Scientist: The target is the hydrogenase maturation peptidase HycI from a Candidatus Bathyarchaeota archaeon: MNWEDGDLRSALRSWLRGAERVVVAGIGSPLRRDDYIGVKIVKDLENLRALPRDRILLIECGTVPENFTKTIGNFKPTHILLIDAALLNLPPGSTRLIKPDEIGGIAVSTHTLPLNILCRYLTEVTNAKIALLGVQPKDISLGEGMSEELTKTAARLERLIMDILSML

The starting nanobody, numbered sequentially along its chain, is: EVQLVESGGGLVQAGGSLRLSCAASGSTYPRVYKRWYRQAPGKQRELVASILLDTNTYYVDSVKGRFTISRDNAENTLYLQMNSLKPEDTAVYYCWDIVLEGGERDYWGQGTQVTVSS

Co-folded model of the target and the binder:
Amino acid sequence: MNWEDGDLRSALRSWLRGAERVVVAGIGSPLRRDDYIGVKIVKDLENLRALPRDRILLIECGTVPENFTKTIGNFKPTHILLIDAALLNLPPGSTRLIKPDEIGGIAVSTHTLPLNILCRYLTEVTNAKIALLGVQPKDISLGEGMSEELTKTAARLERLIMDILSML
Amino acid sequence: EVQLVESGGGLVQAGGSLRLSCAASGSTYPRVYKRWYRQAPGKQRELVASILLDTNTYYVDSVKGRFTISRDNAENTLYLQMNSLKPEDTAVYYCWDIVLEGGERDYWGQGTQVTVSS
Repeated sequence: MNWEDGDLRSALRSWLRGAERVVVAGIGSPLRRDDYIGVKIVKDLENLRALPRDRILLIECGTVPENFTKTIGNFKPTHILLIDAALLNLPPGSTRLIKPDEIGGIAVSTHTLPLNILCRYLTEVTNAKIALLGVQPKDISLGEGMSEELTKTAARLERLIMDILSML
Repeated sequence: EVQLVESGGGLVQAGGSLRLSCAASGSTYPRVYKRWYRQAPGKQRELVASILLDTNTYYVDSVKGRFTISRDNAENTLYLQMNSLKPEDTAVYYCWDIVLEGGERDYWGQGTQVTVSS
């Protein structure tokens, strides 16, 4: 879905149509600045304790999402939302919902396993719909702490995700 | 260039066992995602099992509990242990590998025949 023609909220609602069981998996490193954003969002959602846990599984994957494929499969999701920093060639904080067949041309994870391969595997294990919520970072150098831009983006995305997923 | 060669097929009675091997040669690029497929006469090729890295395994329902996929990185070989074989497991079995070097490219073996007699 190309949202230069639409809005992120509308894209997420459309992708989640028919959702019954949703995994939200945060990918990233707390040691690489804005690369932390996926984990930060999921951690904050866990701490708010406002989402229905019988239908929504939140996972902090860190840099090894491939270690959670069994946990994800056992949950039997209808949808899997991956959250990660992505190099979109857009201003910092820009966010896109990226389907698996679009990942190779838009964003590439810096982790040990290419994200498109992980998505192929998860699809065959779960038969779930999978999407990447990719966020353009400002700074992914070694170090702790996200940029102000991505801290604000994380807060905005947390509210958006909460609003949409609480309506399941 | 990656070359895949299957072996270990043959004729076996129902209830028996076979172990298929797939030797890979060529590229030194890590091959992290591997599959076994099979094709019965007159049917489309279907997935049987897959392995991601060393420990993430998946099996289609019809073989779950009977088949085991594994790999030996030192010998660069993929295995499929097939136990409690049934006539409906009769097919040509193919190994599949994906190489990410310079873009995604799938590689297929030539196949090995498995025939399970009643």

Colleague: Every structure and outcome here is computed, and none is measured.

Scientist: What does R31S do in the binder's CDR1?

Colleague: It is predicted to be harmless, with no real gain either. Neither arginine nor serine keeps a steady contact with the target, so the charge seems dispensable. The starting design remains the current lead.

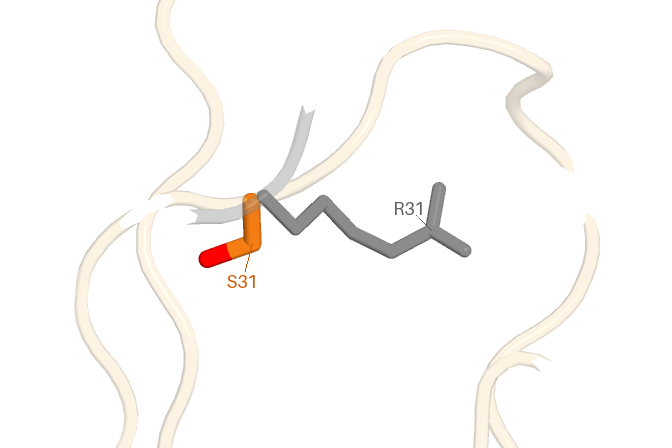
R31S with no target residue close enough to draw; in close-ups the old side chain is gray, the new one orange and target residues blue. Each close-up shows one of several predicted models, with close polar atoms joined by dashes; a bond that most other predictions lack is treated as absent in the text.

Scientist: And E104F, in CDR3?

Colleague: Predicted affinity is far lower. The binder's E104 forms a salt bridge with the target's R120, and with phenylalanine the model cannot place the nanobody reliably. A bulky ring with no polar groups may be a poor match for this partly charged spot.

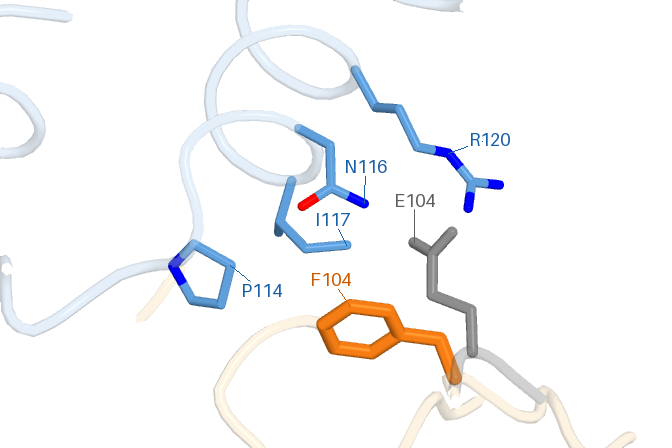
E104F overlaid on the lead's pose, with target P114, N116, I117 and R120.

Scientist: How does P30I fare in CDR1?

Colleague: It is inferior by the score. P30 has no lasting contact with the target, yet the binding mode becomes uncertain without it. The contacts don't explain that, though proline restricts the backbone and may help shape the loop.

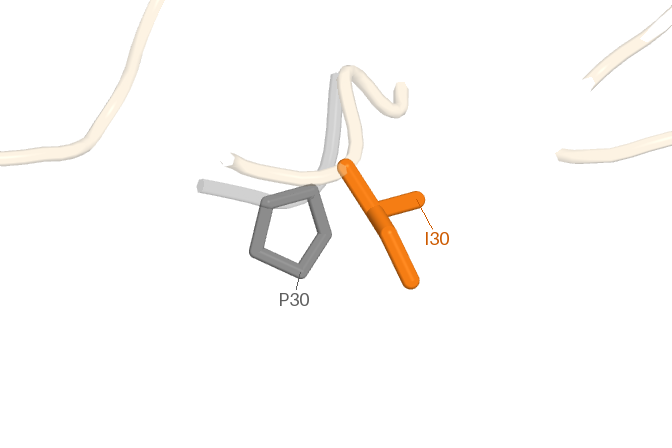
P30I, with no target residue near enough to show.

Scientist: What about R35E/L52G/L100R/E104D together?

Colleague: The predicted effect is strongly negative, and no dependable complex emerges. In the current lead, R35 pairs with the target's E124, L52 rests against its L113 and Y121, L100 covers its P114 and I117, and E104 pairs with its R120. The candidate reverses one charge, strips away a hydrophobic side chain, puts a charge on a nonpolar patch and shortens an acid. Any of these could contribute.

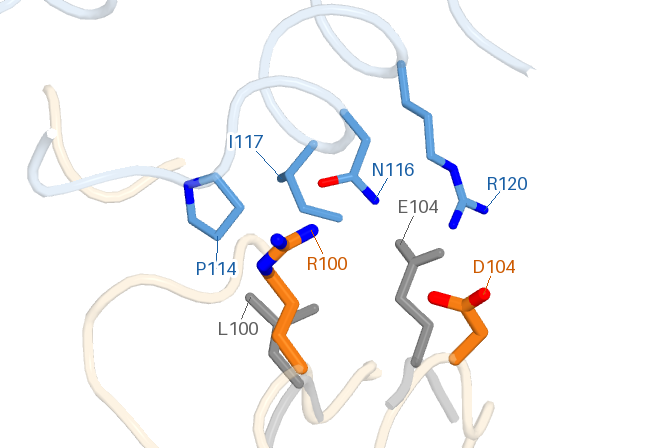
The L100R and E104D swaps overlaid on the lead's pose, with target P114, N116, I117 and R120.

Scientist: And the combination R35Y/S50R/L52S/T57M?

Colleague: That is predicted to be very harmful, again leaving the placement unresolved. The binder's R35 and S50 both engage the target's E124, by salt bridge and hydrogen bond respectively, while T57 bonds to the target's Y121 through its backbone. Arginine might seem a good partner for E124, but it needs much more room than serine. With L52 changed as well, no single swap can be blamed.

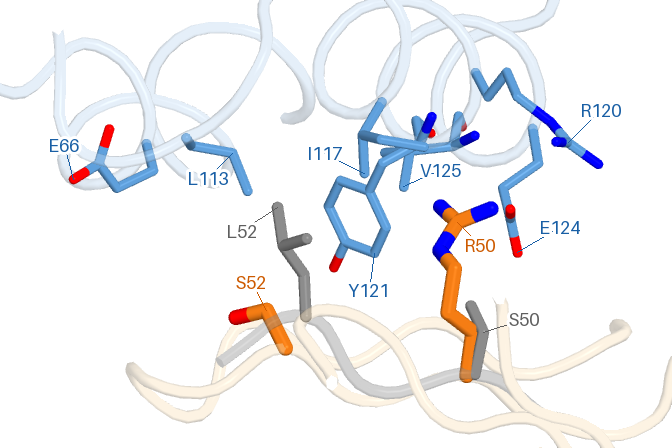
The L52S and S50R swaps overlaid on the lead's pose, with target residues including L113, Y121 and E124.

Scientist: What happens with L52S alone?

Colleague: Predicted affinity is much lower, and the docking is unreliable. This CDR2 leucine lies against the target's L113 and Y121, and a small polar serine probably leaves that hydrophobic surface unfilled. The swap would be enough to account for the previous candidate's drop, though that doesn't clear the other swaps in it.

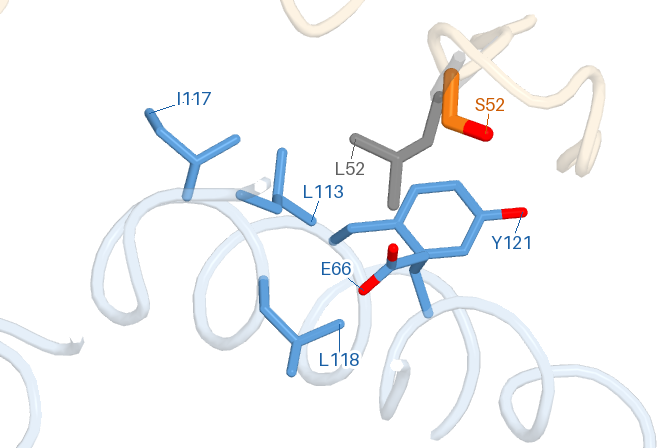
L52S overlaid on the lead's pose, with target E66, L113, I117, L118 and Y121.

Scientist: How about N56Y, also in CDR2?

Colleague: It is far inferior by the score. The binder's N56 hydrogen-bonds to the target's T69 and the backbone of its E66, and leans on its Y121. With tyrosine, no trustworthy arrangement is found. A compact amide can both donate and accept hydrogen bonds at short range, which a large ring probably cannot reproduce here.

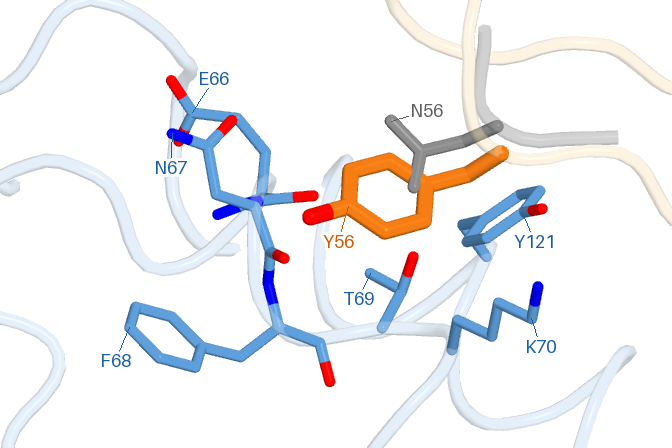
N56Y overlaid on the lead's pose, with target residues including E66, T69 and Y121.

Scientist: What comes of S50A/L52H/N56D/T57S?

Colleague: The predicted effect is sharply negative, and the model settles on no clear complex. Alanine lacks the hydroxyl that S50 offers the target's E124, histidine makes position 52 more polar, and aspartate brings a negative charge near the target's E66. Serine could in principle keep the backbone bond of T57. Their separate effects are unknown, and the starting design is still the current lead.

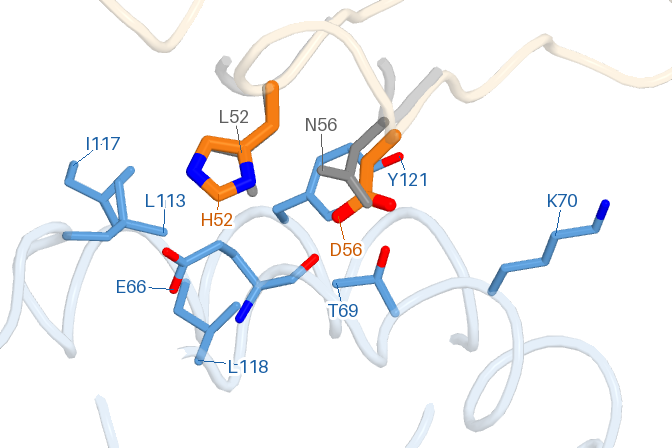
The L52H and N56D swaps overlaid on the lead's pose, with target residues including E66, T69, L113 and Y121.

Scientist: What about R31S/D54E/Y58H/E104Q?

Colleague: This candidate is predicted to be helpful and becomes the current lead, carrying all four swaps forward. In CDR2, H58 keeps tyrosine's contacts with the target's Y121, E124 and V125 and adds a hydrogen bond to E124. Q104 gives up the salt bridge to the target's R120, instead hydrogen-bonding to its N116 and touching its I117. Positions 31 and 54 have no steady contact before or after.

The new bonds may explain the gain, but no swap is isolated as its cause. The salt bridge from position 104 does appear replaceable, so phenylalanine's trouble there may lie more in bulk or lost polarity than in lost charge.

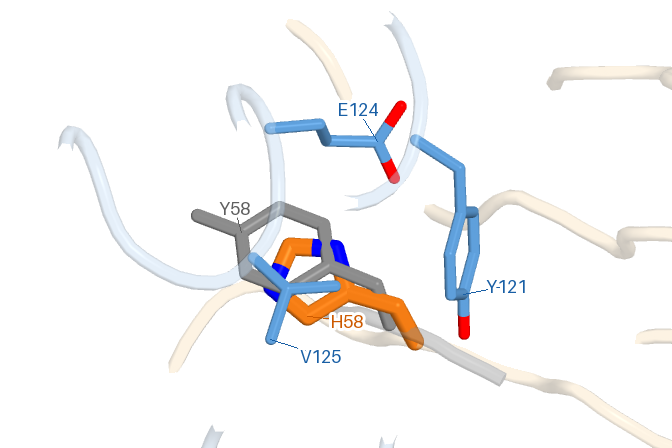
Y58H with target Y121, E124 and V125.

Scientist: What does Y33N do in CDR1?

Colleague: Predicted affinity falls a long way, and the binder's position becomes uncertain. Y33 lays its ring against the target's I117 and Y121 and hydrogen-bonds to its E124. Asparagine can form hydrogen bonds too, but probably lacks the reach and the broad nonpolar face to do both jobs.

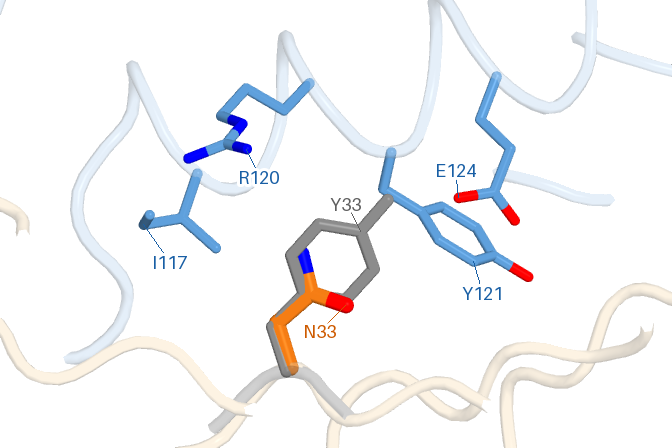
Y33N overlaid on the lead's pose, with target I117, R120, Y121 and E124.

Scientist: And I98L, in CDR3?

Colleague: It is superior by the score and joins the current lead. Both isomers touch the target's I117, but with leucine the binder's V32 also reaches I117, and N56 gains a backbone hydrogen bond to the target's Y121. Moving the side chain's branch point may let the neighbouring loops sit more snugly.

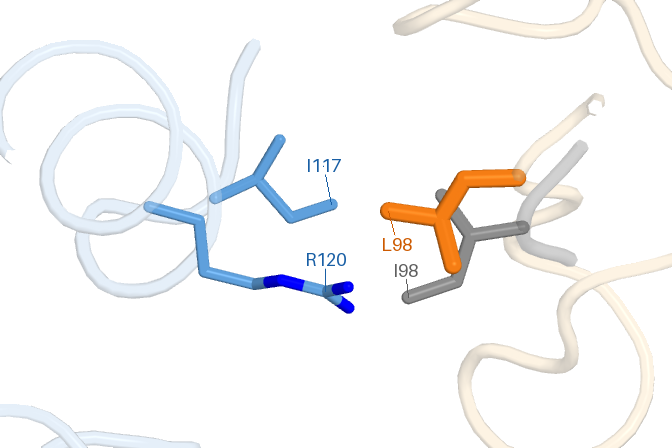
I98L with target I117 and R120.

Scientist: How does L52F do?

Colleague: It is predicted to be severely harmful, with no convincing placement on the target. Phenylalanine is hydrophobic like leucine, but larger and flatter, and may not fit against the target's L113 and Y121. Taken with the serine result, this suggests that size and shape matter here along with hydrophobicity.

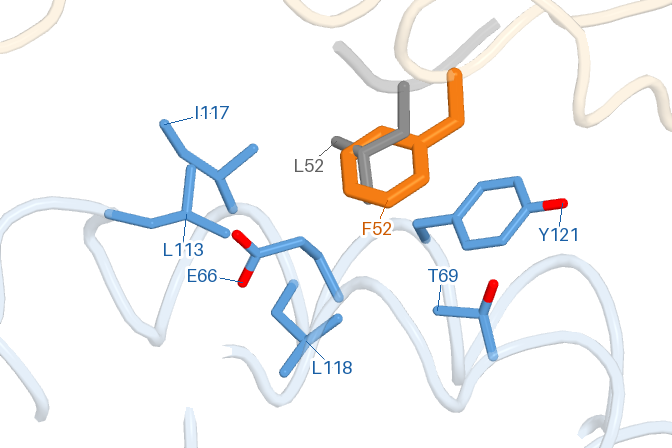
L52F with target residues including L113, I117, L118 and Y121.

Scientist: What about D106E, in CDR3?

Colleague: Predicted affinity is higher, so the current lead takes this swap too. Aspartate has no steady target contact, whereas glutamate forms a salt bridge with the target's R120. The charge is the same, so the extra methylene probably supplies the reach. R120 regains an acidic partner while the binder keeps Q104.

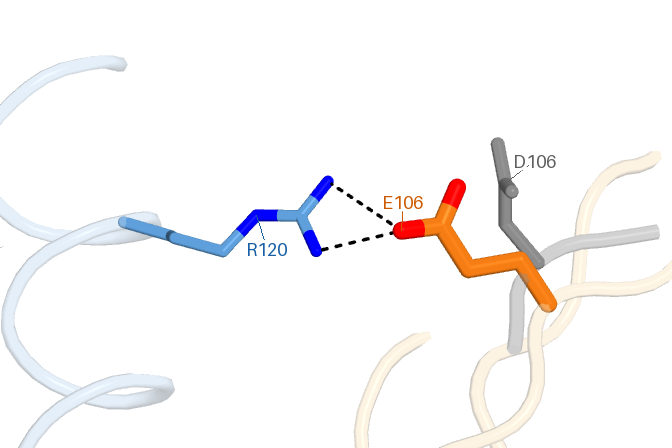
D106E with target R120.

Scientist: And Y29F, in CDR1?

Colleague: The predicted effect is neutral, and the current lead keeps tyrosine. Neither ring engages the target consistently, so removing the hydroxyl has little to alter at the interface.

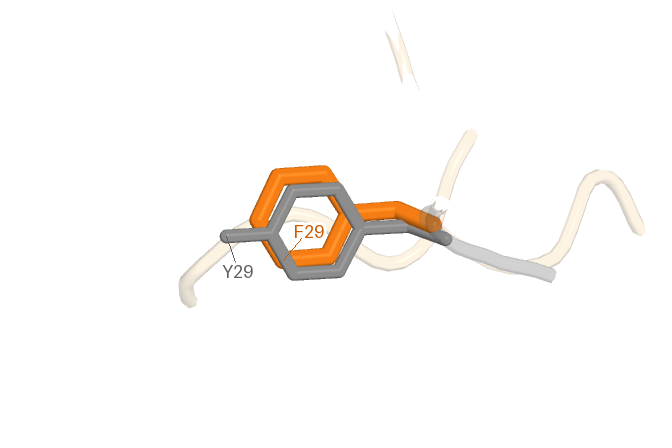
Y29F, with no target residue within drawing range.

Scientist: What does P30I do on the current lead?

Colleague: It is predicted to be harmful here as well. Neither residue at position 30 holds a target contact, but the hydrogen bond between the binder's H58 and the target's E124 disappears. A setback on both backgrounds fits an indirect, structural role for proline, though the mechanism is unclear.

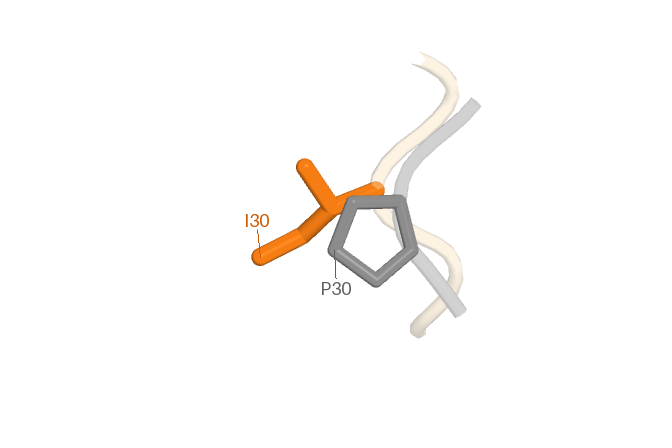
P30I on the updated lead, with no target residue close enough to draw.

Scientist: How does L53M/N56L/L98Y/L100F fare?

Colleague: It is greatly inferior by the score. M53 keeps leucine's contacts with the target's E66 and L113. L56 only touches E66, losing asparagine's hydrogen bonds to the target's T69 and Y121 and its packing against Y121. Y98 keeps the target's I117 and adds R120, while F100 moves from the target's P114 to its G104 and N116.

Elsewhere, the binder's T57 loses its backbone bond to Y121, W96 loses R120, and Q104 loses I117. The larger CDR3 side chains may displace their neighbours, and the damage around position 56 echoes N56Y, but the causes can't be separated.

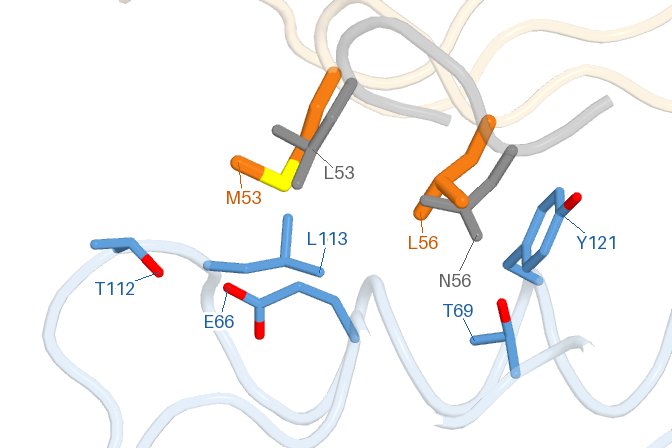
The N56L and L53M swaps with target E66, T69, T112, L113 and Y121.

Scientist: And Y33A?

Colleague: The predicted effect is heavily negative, and the complex is no longer well defined. In the current lead, Y33 touches the target's I117, R120 and Y121 and hydrogen-bonds to its E124. Alanine has neither ring nor hydroxyl. As with asparagine, the likely problem is a side chain too small to span that site.

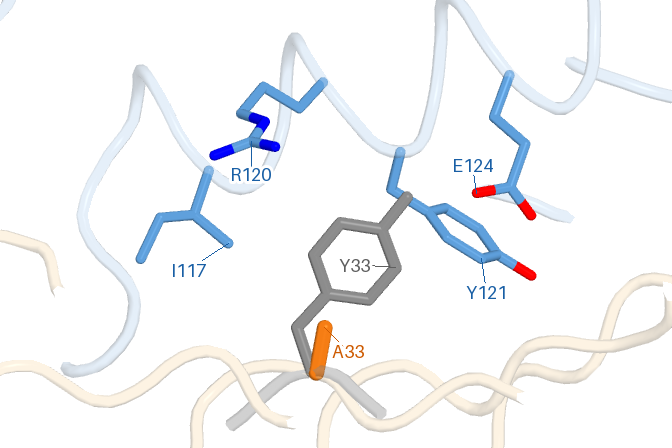
Y33A overlaid on the lead's pose, with target I117, R120, Y121 and E124.

Scientist: Which design comes out best overall?

Colleague: The one carrying R31S/D54E/Y58H/I98L/E104Q/D106E. Its predicted affinity is far higher than the starting design's, and its interface is modelled with confidence.

Its sequence is: EVQLVESGGGLVQAGGSLRLSCAASGSTYPSVYKRWYRQAPGKQRELVASILLETNTHYVDSVKGRFTISRDNAENTLYLQMNSLKPEDTAVYYCWDLVLEGGQREYWGQGTQVTVSS

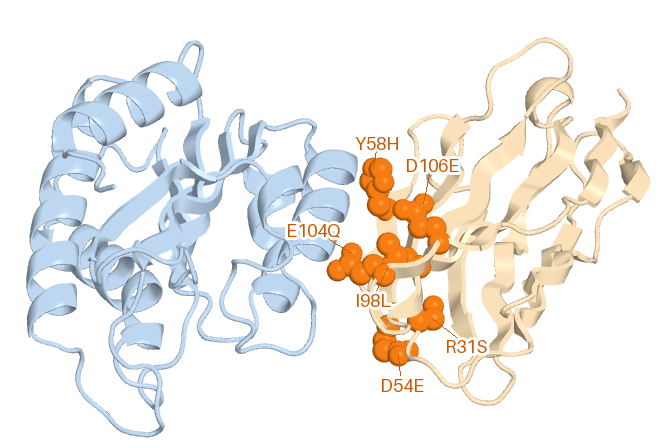
The whole final complex, with the target pale blue, the binder pale orange and side chains that differ from the start as orange spheres.

Scientist: So what does this target want from a binder?

Colleague: The predictions favor a close fit along the target's helix bearing I117, R120, Y121 and E124, and against the adjoining loop residues L113 and P114. On the binder, the clearest preferences are tyrosine at 33 for packing and hydrogen bonding, leucine at 52 against L113 and Y121, and a compact amide at 56 beside T69. Leucine suits position 98 against I117, and glutamate at 106 is long enough to reach R120.

The favored design also surrounds the target's E124 with polar partners, including R35, S50 and H58, and offers Q104 to its N116 and L100 to its P114. Those residues' individual contributions are less certain, because the supporting candidates carry several swaps.

The predictions argue against shrinking Y33, making L52 small and polar or aromatic, putting large rings at 56 or 104, and trading P30 for isoleucine, even though it lies off the interface. Positions 29 and 31 tolerate the swaps tried. Where the binder meets this target, the predictions favor modest adjustments of reach and shape that preserve the existing packing.